The antibody in this study guide covers a surface built from helical stretches and a short loop of an HMA domain-containing protein from Bacteria. The patch is mixed: a proline and a tyrosine offer places to pack, acidic and polar side chains offer hydrogen bonds, and a lysine brings positive charge. HMA domains are best known for binding metal ions. Every structure and every outcome described here comes from a structure prediction model; no assay has measured any of this binding.

Target sequence: MEKNILKFKTSINCGGCIAKVTPYLDSVKGITKWEVDTTDKNKVLSVISDEVVESDIVNAVQQAGFKIEKIN
Starting antibody, heavy and light variable chains: VH: QVQLVQSGAEVRKPGASVKVSCKASGDGFAKYYMSWVRQAPGQGLEWMGGIVAMYDLANYAQAFQGRVTITANESTSTAYMELSSLRSEDTAIYYCARSELRGAEFDYWGAGTLVTVSS VL: DIQMTQSPSTLSASIGDRVTITCRASEGISDKLAWYQQKPGKAPKLLIYKASTLQSGAPSRFSGSGSGTDFTLTISSLQPDDFATYYCQQKIVLTVTFGGGTKLEIK

Computed backbone of the complex, before any changes:
């Protein structure tokens, strides 16, 4: 499978928020790497994946208690 | 070759708390999703919550939010479930169950711990 | 939370019958569904995972099918050991829901 880069606007705004969302994102099969830029005004979550995982990413971030919206 | 060994039966009065333990054999305890599932007499299975010990973060079913606390001790490979403000309808068998973090299925189950709540 | 609606709640059948149990998710869950068998006084036992993969050691007369929202457990030829209660279960990310169960009784 080819790798895909997905980007999302989120409300993940601090190190504690990253810690809270981590186990949820780590449970998504197909994610090879992810990071959140909490210094960006949109708190962008970037995800590299080798599977179609967009809905799983949205569910994971929402289950962790944060807002999320795809931007690409 | 994984065994989940649960603590023994408990009897409690209404209003009390109970804490049940689940010790896992084998390696890798910290990486697995350890869940608690209860079953009242004659009723179905009800997921209460789960924990991944390496993150020390628990996730709870809405119905149990605020009454249940799930914790884990990595050094003893043991998960715990504490249920507070007990009522008679909390009488049930409480199972621990293991899934891989990225898997949906519970491949190993404890034998269950009977908790009886009576006056 | 995603609701899992299981039907029927009780099913009476004879040895040798083909038995079908259904499970419906309130939202798409892809193939993230498992089936369990439970006998009285025992913990549930995994039969099928990823909707259709038979667990090691489970009898080949059990099969699962479906994806998305609609799932089916089939027993091709019912045996005496198969009288039990069956549960479906989903896990999306870290949240888990069981179906209400199907009690399979001898006719």
């Amino acid at each position: 499978m080819e790798k895909n880069i997905l980007k999302f606007k989120t409300s993940i705004n601090c190190g504690g928020c990253i810690a809270k969302v981590t186990p949820y994102l780590d449970s998504v099969k197909g994610i090879t790497k992810w990071e959140v830029d909490t210094t960006d005004k949109n708190k962008v979550l970037s995800v590299i994946s080798d599977e179609v995982v967009e809905s799983d990413i949205v569910n994971a971030v929402q289950q962790a208690g944060f807002k999320i919206e795809k931007i690409n | 070759q994984v065994q989940l060994v649960q603590s023994g039966a408990e009897v409690r009065k209404p209003g009390a708390s109970v804490k049940v333990s689940c010790k896992a054999s084998g390696d890798g305890f910290a990486k697995y999703y350890m869940s608690w599932v209860r079953q009242a007499p004659g009723q179905g299975l009800e997921w209460m919550g789960g924990i991944v010990a390496m993150y020390d973060l628990a996730n709870y079913a809405q119905a149990f939010q605020g009454r249940v606390t799930i914790t884990a001790n990595e050094s003893t490979s043991t998960a715990y479930m504490e249920l507070s403000s007990l009522r008679s309808e909390d009488t049930a068998i409480y199972y621990c169950a293991r899934s891989e973090l990225r898997g949906a299925e519970f491949d190993y189950w404890g034998a269950g711990t009977l908790v009886t709540v009576s006056s | 939370d995603i609701q899992m609606t299981q039907s029927p709640s009780t099913l009476s059948a004879s040895i040798g019958d083909r038995v079908t149990i259904t499970c419906r998710a309130s939202e798409g869950i892809s193939d993230k569904l498992a089936w369990y068998q439970q006998k009285p006084g025992k913990a549930p036992k995994l039969l099928i995972y990823k909707a259709s993969t038979l667990q090691s050691g489970a009898p080949s007369r059990f099969s699962g099918s479906g994806s998305g929202t609609d799932f089916t457990l089939t027993i091709s030829s019912l045996q005496p050991d198969d009288f039990a209660t069956y549960y479906c279960q989903q896990k999306i990310v870290l949240t888990v829901t069981f179906g209400g169960g199907t009690k399979l009784e001898i006719k």

Residues are numbered sequentially along each chain, not by an antibody numbering scheme. On the target, the site comprises Thr22, Pro23, Tyr24, Asp26, Ser27, Val28 and Lys29, then Asp56, Asn59, Ala60 and Gln63.

In the starting model, heavy-chain Tyr55 packs on target Thr22, Pro23 and Asp26 and hydrogen-bonds to Asp26. Heavy-chain Leu57 packs on Lys20 and Pro23, while heavy-chain Asn59 hydrogen-bonds to Tyr24. Heavy-chain Arg102 uses its side chain to hydrogen-bond to the backbone of Asp26. On the light chain, Lys32 forms a salt bridge with Asp56, Lys50 sits near the like-charged target Lys29, and residues 92 to 95 line up against Tyr24, Asn59 and Gln63. Each design below is compared with the parent sequence, meaning the best one so far.

Q: The first design combines heavy-chain Leu101Gly with light-chain Val93Leu. Leu101, in CDR-H3, packs on target Asp26 and Ser27; Val93, in CDR-L3, packs on Tyr24, Asn59, Ala60 and Gln63. How does the pair fare?

A: It ranks worse, so the parent sequence stays as it was. The model does not place either new residue reliably, so the contacts cannot explain the result. Glycine has no side chain to replace leucine's packing, which may contribute, but the two edits are not separated.

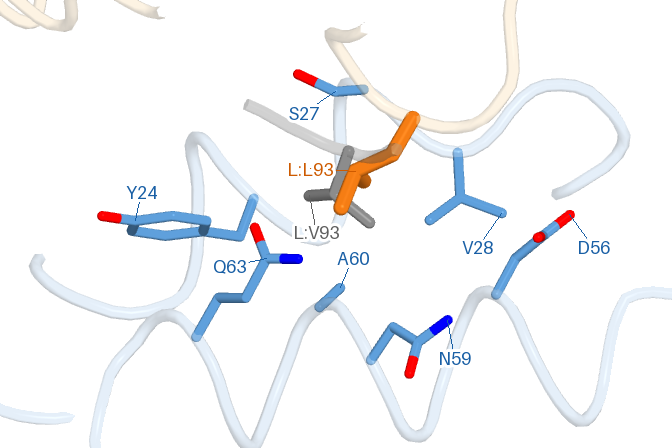
Light-chain Val93Leu, with the old side chain in gray, the new one in orange and target residues, including Tyr24, Asn59 and Gln63, in blue. Dashes in these pictures mark polar contacts in a single prediction; a bond that most other predictions lack is treated as absent in the text.

Q: The next design joins heavy-chain Val52Ile, in CDR-H2, to heavy-chain Gly103Ala, in CDR-H3. Neither original residue keeps a steady contact with the target. Can such edits matter?

A: The design ranks better, and both edits carry forward into a new parent sequence. Ile52 now makes marginal contact with target Pro23 and Ser27, while Ala103 still touches nothing steadily. Asn59 keeps its hydrogen bond to Tyr24 but loses its packing there. Isoleucine's extra bulk near a proline is a plausible help, though this design alone cannot say which edit counts.

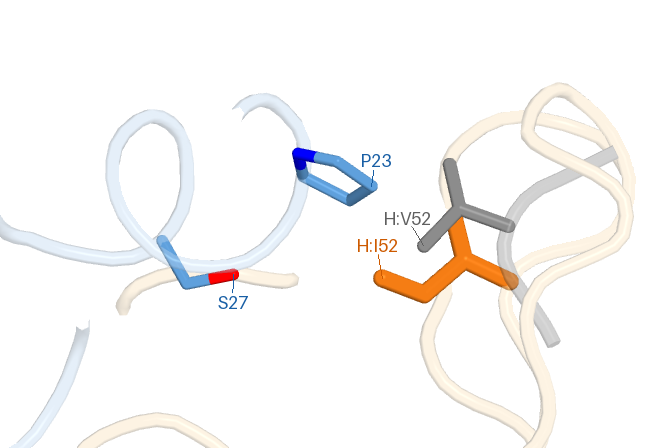
Heavy-chain Val52Ile beside target Pro23 and Ser27.

Q: Light-chain Ile29Asn is tried alone. Ile29 sits in CDR-L1 and has no steady target contact. What does a polar side chain do here?

A: Predicted affinity is about unchanged, and the edit is not kept. Asn29 grazes target Ser55 and Asp56, but the neighboring light-chain Lys32 loses its salt bridge with Asp56. A small polar gain may roughly offset the lost charge pairing.

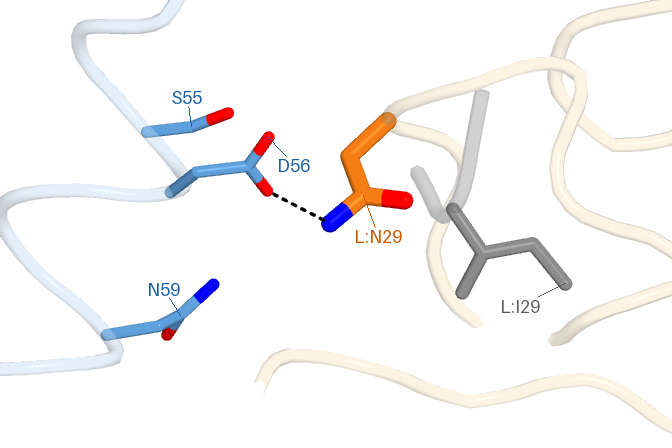
Light-chain Ile29Asn near target Ser55, Asp56 and Asn59.

Q: Two heavy-chain edits come together: Asn59Arg in CDR-H2 and Arg102Lys in CDR-H3. Asn59 hydrogen-bonds to target Tyr24. Arg102 hydrogen-bonds to the backbone of Asp26 and packs on Ser27, Val28 and Lys29. Can larger or similarly charged side chains take over?

A: The design is inferior by the score, and the parent sequence stands. Arg59 packs on Tyr24 and Lys102 packs on the same three residues as before, but both original hydrogen bonds are gone. Their joint loss is a likely reason, with no way to divide it between the edits. Keeping the positive charge at 102 does not, by itself, keep the bond.

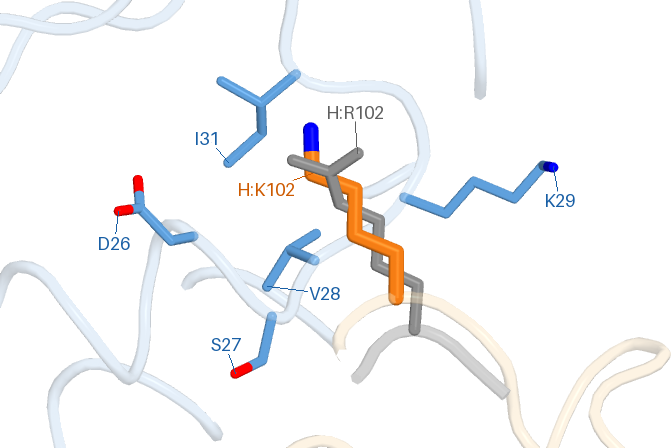
Heavy-chain Arg102Lys with target Asp26, Ser27, Val28 and Lys29 among the residues drawn.

Q: Heavy-chain Ile52Phe puts an aromatic ring in CDR-H2 where Ile52 only grazes target Pro23 and Ser27. Does a larger hydrophobic side chain improve the fit?

A: It ranks worse and is dropped. Phe52 does pack on Pro23, and heavy-chain Tyr55 gains packing on Thr22, so the listed contacts do not account for the drop. The ring may simply be too bulky for this spot.

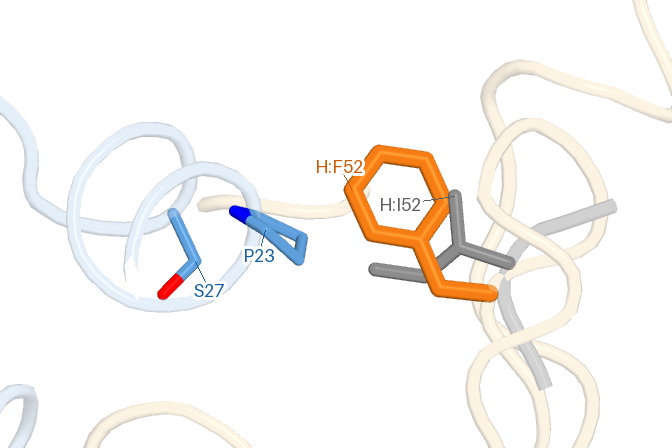
Heavy-chain Ile52Phe beside target Pro23 and Ser27.

Q: One design pairs heavy-chain Tyr32Lys, in CDR-H1, with light-chain Thr95Ile, in CDR-L3. Tyr32 has no steady target contact, whereas Thr95 hydrogen-bonds to target Gln63. What happens when that bond is exchanged for a hydrophobic side chain?

A: Predicted affinity increases, and both edits enter the parent sequence. Ile95 packs on Gln63 in place of the hydrogen bond; heavy-chain Lys32 still has no steady contact. Packing against the nonpolar part of the glutamine may compensate for the lost bond, but the benefit cannot be assigned to either edit.

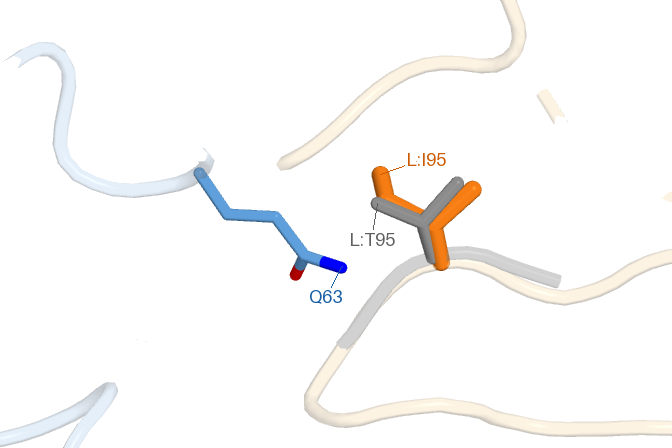
Light-chain Thr95Ile against target Gln63.

Q: Light-chain Ile29Asn returns, now on the updated parent sequence. Ile29 again has no steady target contact. Does the new background change the answer?

A: No real change: the design scores level with its parent, which is retained. This time Asn29 finds no steady contact either. With little touching the target before or after, a neutral result is unsurprising.

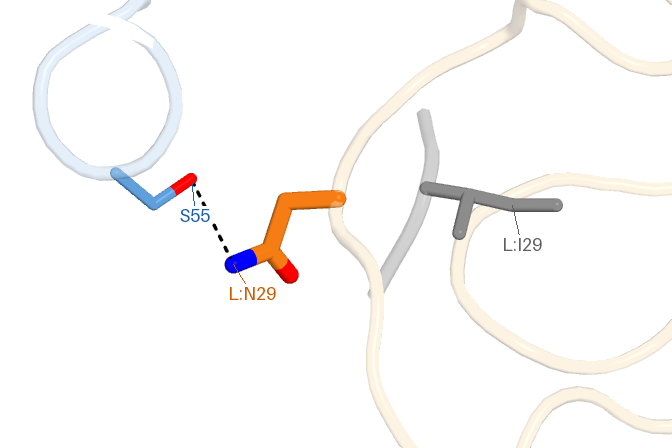
Light-chain Ile29Asn near target Ser55, with the old binder laid onto the new pose.

Q: Light-chain Val93Ala trims a CDR-L3 residue that packs on target Tyr24, Asn59, Ala60 and Gln63. How much does a modest loss of side chain cost?

A: A great deal: the design ranks far worse, and valine stays. Ala93 reaches only Asn59 and Gln63, and the backbone hydrogen bonds from light-chain Ile92 and Leu94 to Gln63 also disappear. New packing by heavy-chain Tyr55 on Thr22 and Leu101 on Asp26 does not make up for it. The smaller side chain probably leaves too little hydrophobic packing at this position.

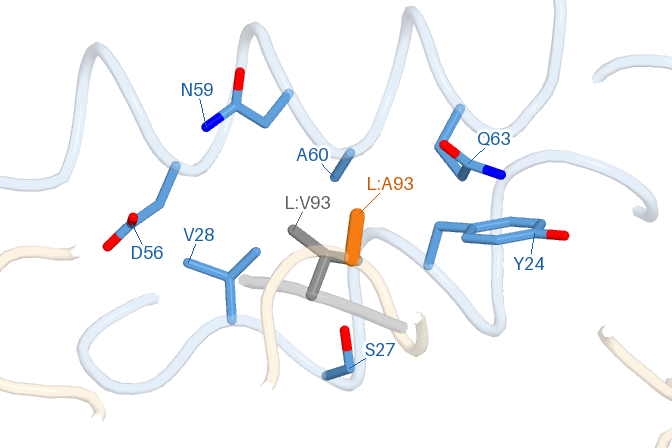
Light-chain Val93Ala with target Tyr24, Asn59, Ala60 and Gln63 among the residues drawn.

Q: Heavy-chain Tyr55Ala removes an aromatic side chain from CDR-H2. Tyr55 packs on target Pro23 and hydrogen-bonds to Asp26. Can alanine hold the position?

A: It is computed to be strongly unfavorable, and the parent sequence keeps its tyrosine. Ala55 still touches Pro23, but the hydrogen bond to Asp26 is lost. Alanine has neither the ring nor the hydroxyl, so losing both packing area and polar contact is a likely cause.

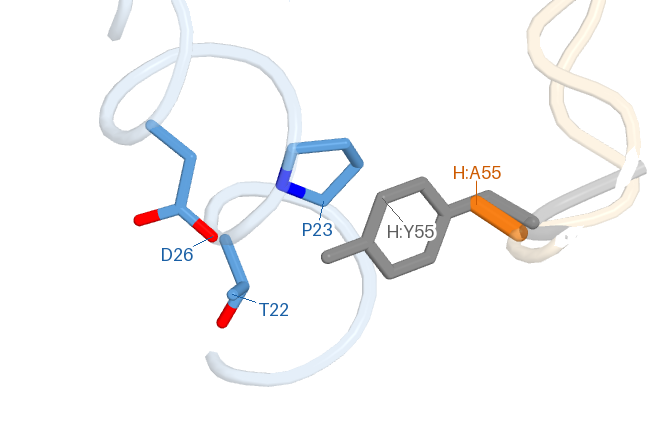
Heavy-chain Tyr55Ala beside target Thr22, Pro23 and Asp26.

Q: Heavy-chain Ile52Val restores the starting residue at this CDR-H2 position while leaving every other accepted edit in place. Ile52 grazes target Pro23. Does the small difference in size show?

A: The design ranks worse, so isoleucine remains. Val52 has no steady target contact, although heavy-chain Leu101 gains packing on Asp26. The shorter side chain probably gives up the light touch on Pro23. Because this edit stands alone, it supports a real contribution from Ile52 in this background.

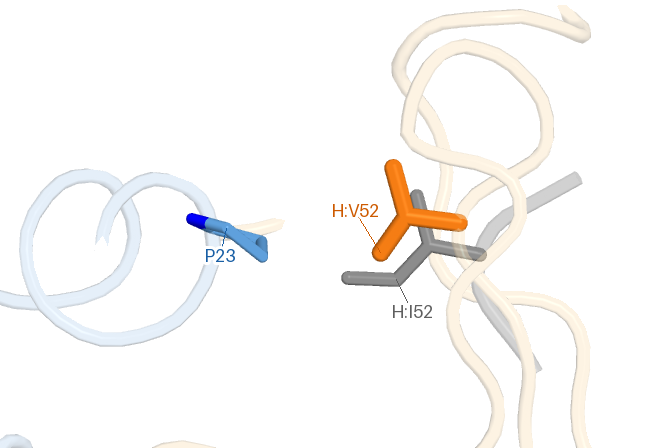
Heavy-chain Ile52Val beside target Pro23.

Q: Heavy-chain Tyr33Phe removes one hydroxyl in CDR-H1. Tyr33 has no steady contact with the target. Could the edit still register?

A: It does: the design is superior by the score and becomes the parent sequence. Phe33 itself touches nothing steadily, but heavy-chain Tyr55 and Leu101 both gain packing on target Asp26. The effect therefore looks indirect, and the contacts do not show how losing the hydroxyl produces it.

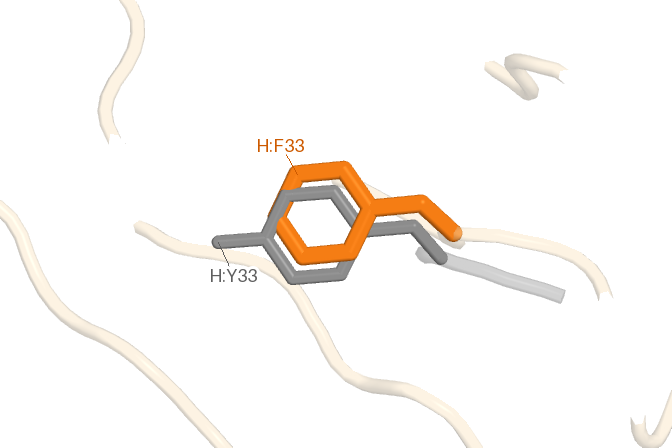
Heavy-chain Tyr33Phe, with no target residue close enough to be drawn.

Q: Heavy-chain Leu101Tyr is joined to light-chain Leu94Met. Leu101 packs on target Asp26 and Ser27. Leu94 packs on Tyr24 and Ser27, and its backbone hydrogen-bonds to Gln63. Does an aromatic, polar-tipped residue in CDR-H3 help alongside a more flexible one in CDR-L3?

A: Predicted affinity decreases sharply, and neither edit is kept. Yet Tyr101 gains a hydrogen bond to the backbone of Pro23 and still packs on Asp26 and Ser27. Met94 packs on Pro23 and Tyr24 and keeps the backbone bond. Elsewhere, heavy-chain Tyr55 loses packing on Asp26 and Arg102 loses it on Val28. The new side chains may disturb their neighbors, but the blame cannot be divided.

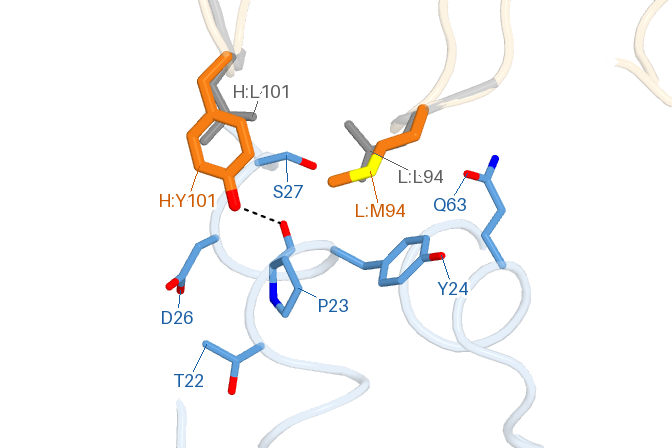
Light-chain Leu94Met and heavy-chain Leu101Tyr with target Pro23, Tyr24, Asp26, Ser27 and Gln63 among the residues drawn.

Q: Next come heavy-chain Leu57Phe and Leu101Lys. Leu57, in CDR-H2, packs on target Pro23 and Tyr24; Leu101 packs on Asp26 and Ser27. Will an aromatic ring and a positive charge suit these places?

A: Together they rank worse, and the parent sequence is unchanged. Phe57 packs on the same two residues as Leu57, while Lys101 keeps Asp26 but loses Ser27. Tyr55 gains Thr22, and light-chain Leu94 gains Pro23. Replacing a hydrophobic side chain with a charged one at 101 may hurt, but the pair leaves this open.

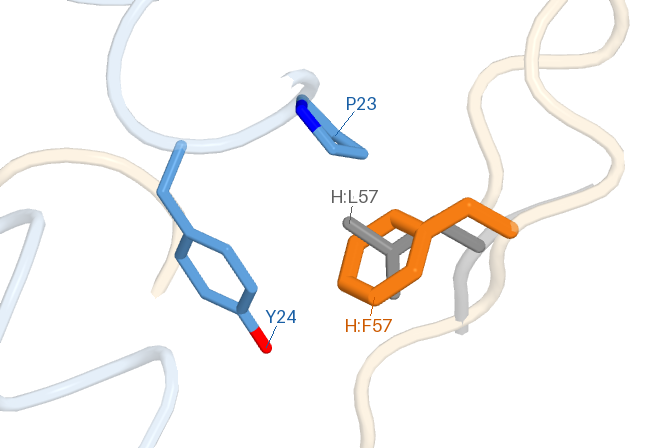
Heavy-chain Leu57Phe beside target Pro23 and Tyr24.

Q: Heavy-chain Leu101Tyr reappears, this time with heavy-chain Arg102Leu. Leu101 packs on target Asp26 and Ser27; Arg102 hydrogen-bonds to the backbone of Asp26 and packs on Ser27, Val28 and Lys29. Can CDR-H3 tolerate both edits?

A: The design falls far below its parent and is set aside. Neither new residue is placed with confidence, so there are no reliable new contacts to read. Leucine's side chain cannot form hydrogen bonds, which makes loss of the Asp26 contact a reasonable suspicion, not a demonstrated cause.

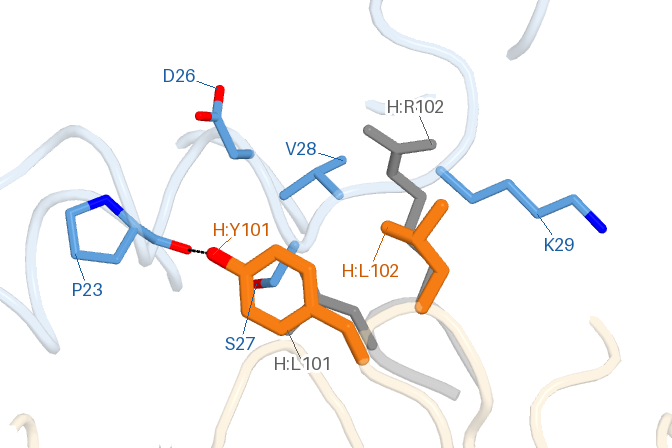
Heavy-chain Arg102Leu and Leu101Tyr with target Pro23, Asp26, Ser27, Val28 and Lys29.

Q: Light-chain Ile92Val makes a small trim in CDR-L3. Ile92 packs on target Asn59, and its backbone hydrogen-bonds to Gln63. Is the larger side chain needed?

A: Apparently not: the two versions rank about equally, and the parent sequence is retained. Val92 keeps both contacts, though heavy-chain Tyr55 loses packing on Asp26. Valine is similar enough in size and character to serve the same role.

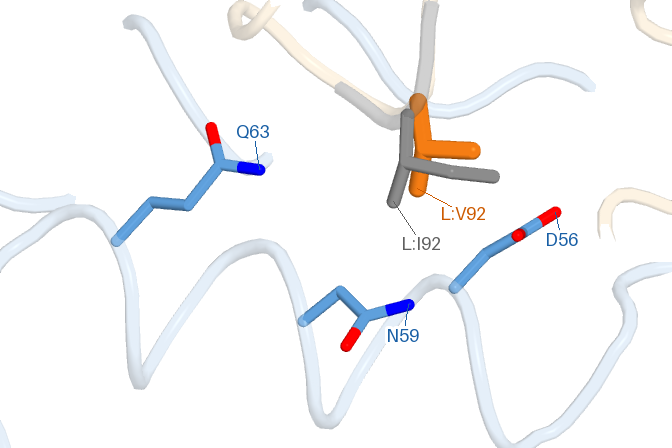
Light-chain Ile92Val near target Asp56, Asn59 and Gln63.

Q: Light-chain Ile95Arg places a long, charged side chain at the end of the CDR-L3 contact stretch. Ile95 packs on target Gln63. Does the position insist on a hydrophobic residue?

A: The predicted ranking barely moves, and isoleucine stays in the parent sequence. Arg95 also packs on Gln63. The nonpolar portion of arginine can probably supply similar packing, so a purely hydrophobic residue does not seem essential.

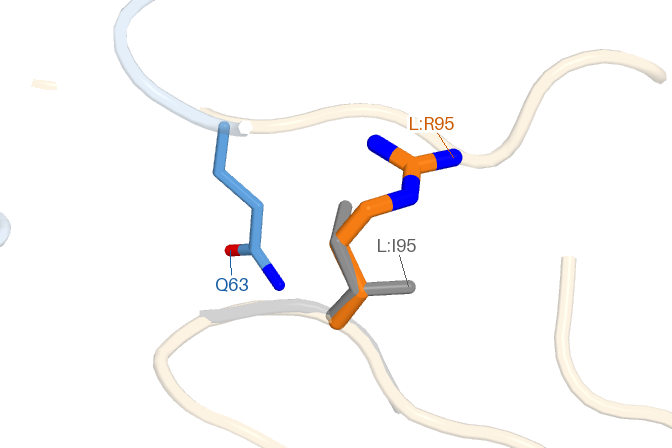
Light-chain Ile95Arg against target Gln63.

Q: Heavy-chain Asn59Trp is combined with heavy-chain Leu101Ala. Asn59 hydrogen-bonds to and packs on target Tyr24, while Leu101 packs on Asp26 and Ser27. Can a large aromatic residue at one position offset a trimmed one at the other?

A: The combination is computed to be highly unfavorable, and the parent sequence stands. The model gives no dependable position for either new residue. Tryptophan is much bulkier than asparagine and alanine is smaller than leucine, so poor fit and lost packing are both possible; their shares remain unknown.

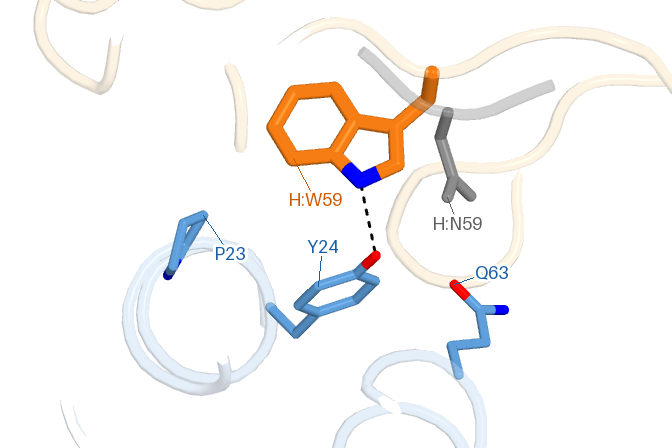
Heavy-chain Asn59Trp near target Pro23, Tyr24 and Gln63.

The best design overall is the one reached with heavy-chain Tyr33Phe. It carries heavy-chain Tyr32Lys/Tyr33Phe/Val52Ile/Gly103Ala and light-chain Thr95Ile, and ranks far better than the starting antibody. Its modelled interface is only moderately confident.

Final antibody, heavy and light variable chains: VH: QVQLVQSGAEVRKPGASVKVSCKASGDGFAKKFMSWVRQAPGQGLEWMGGIIAMYDLANYAQAFQGRVTITANESTSTAYMELSSLRSEDTAIYYCARSELRAAEFDYWGAGTLVTVSS VL: DIQMTQSPSTLSASIGDRVTITCRASEGISDKLAWYQQKPGKAPKLLIYKASTLQSGAPSRFSGSGSGTDFTLTISSLQPDDFATYYCQQKIVLIVTFGGGTKLEIK

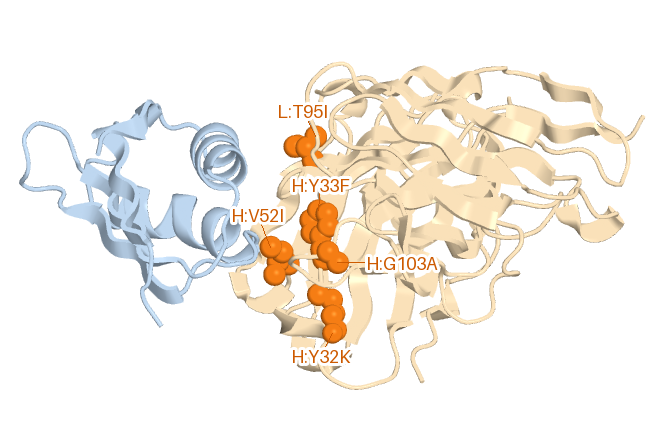
The whole final complex, with the target in pale blue, the binder in pale orange and the side chains that differ from the start as orange spheres.

Q: What does this target want from a binder?

A: The predictions favor tyrosine at heavy-chain 55, where it can pack on target Pro23 and hydrogen-bond to Asp26; alanine there is strongly disfavored. They also favor valine at light-chain 93, filling the space among Tyr24, Asn59, Ala60 and Gln63. Alanine is far worse on its own, and leucine appears only in a losing pair.

Heavy-chain 52 favors a mid-sized hydrophobic residue near Pro23: isoleucine ranks above both valine and phenylalanine when each is tested alone. Heavy-chain 101 is best left as leucine, since every design replacing it ranks worse, but each of those designs carries a second edit. The same caution applies to Asn59 and Arg102 on the heavy chain. Their hydrogen bonds to Tyr24 and to the backbone of Asp26 look worth keeping, without proof from single edits.

Other positions are more forgiving. Light-chain 92 accepts isoleucine or valine, light-chain 95 accepts isoleucine or arginine, and light-chain 29 gains nothing from asparagine. Heavy-chain 33 favors phenylalanine over tyrosine despite having no steady target contact, a reminder that residues behind the interface can matter. What to avoid, on these predictions, is shrinking the central packing residues, or assuming that a bigger side chain or an extra contact must improve binding.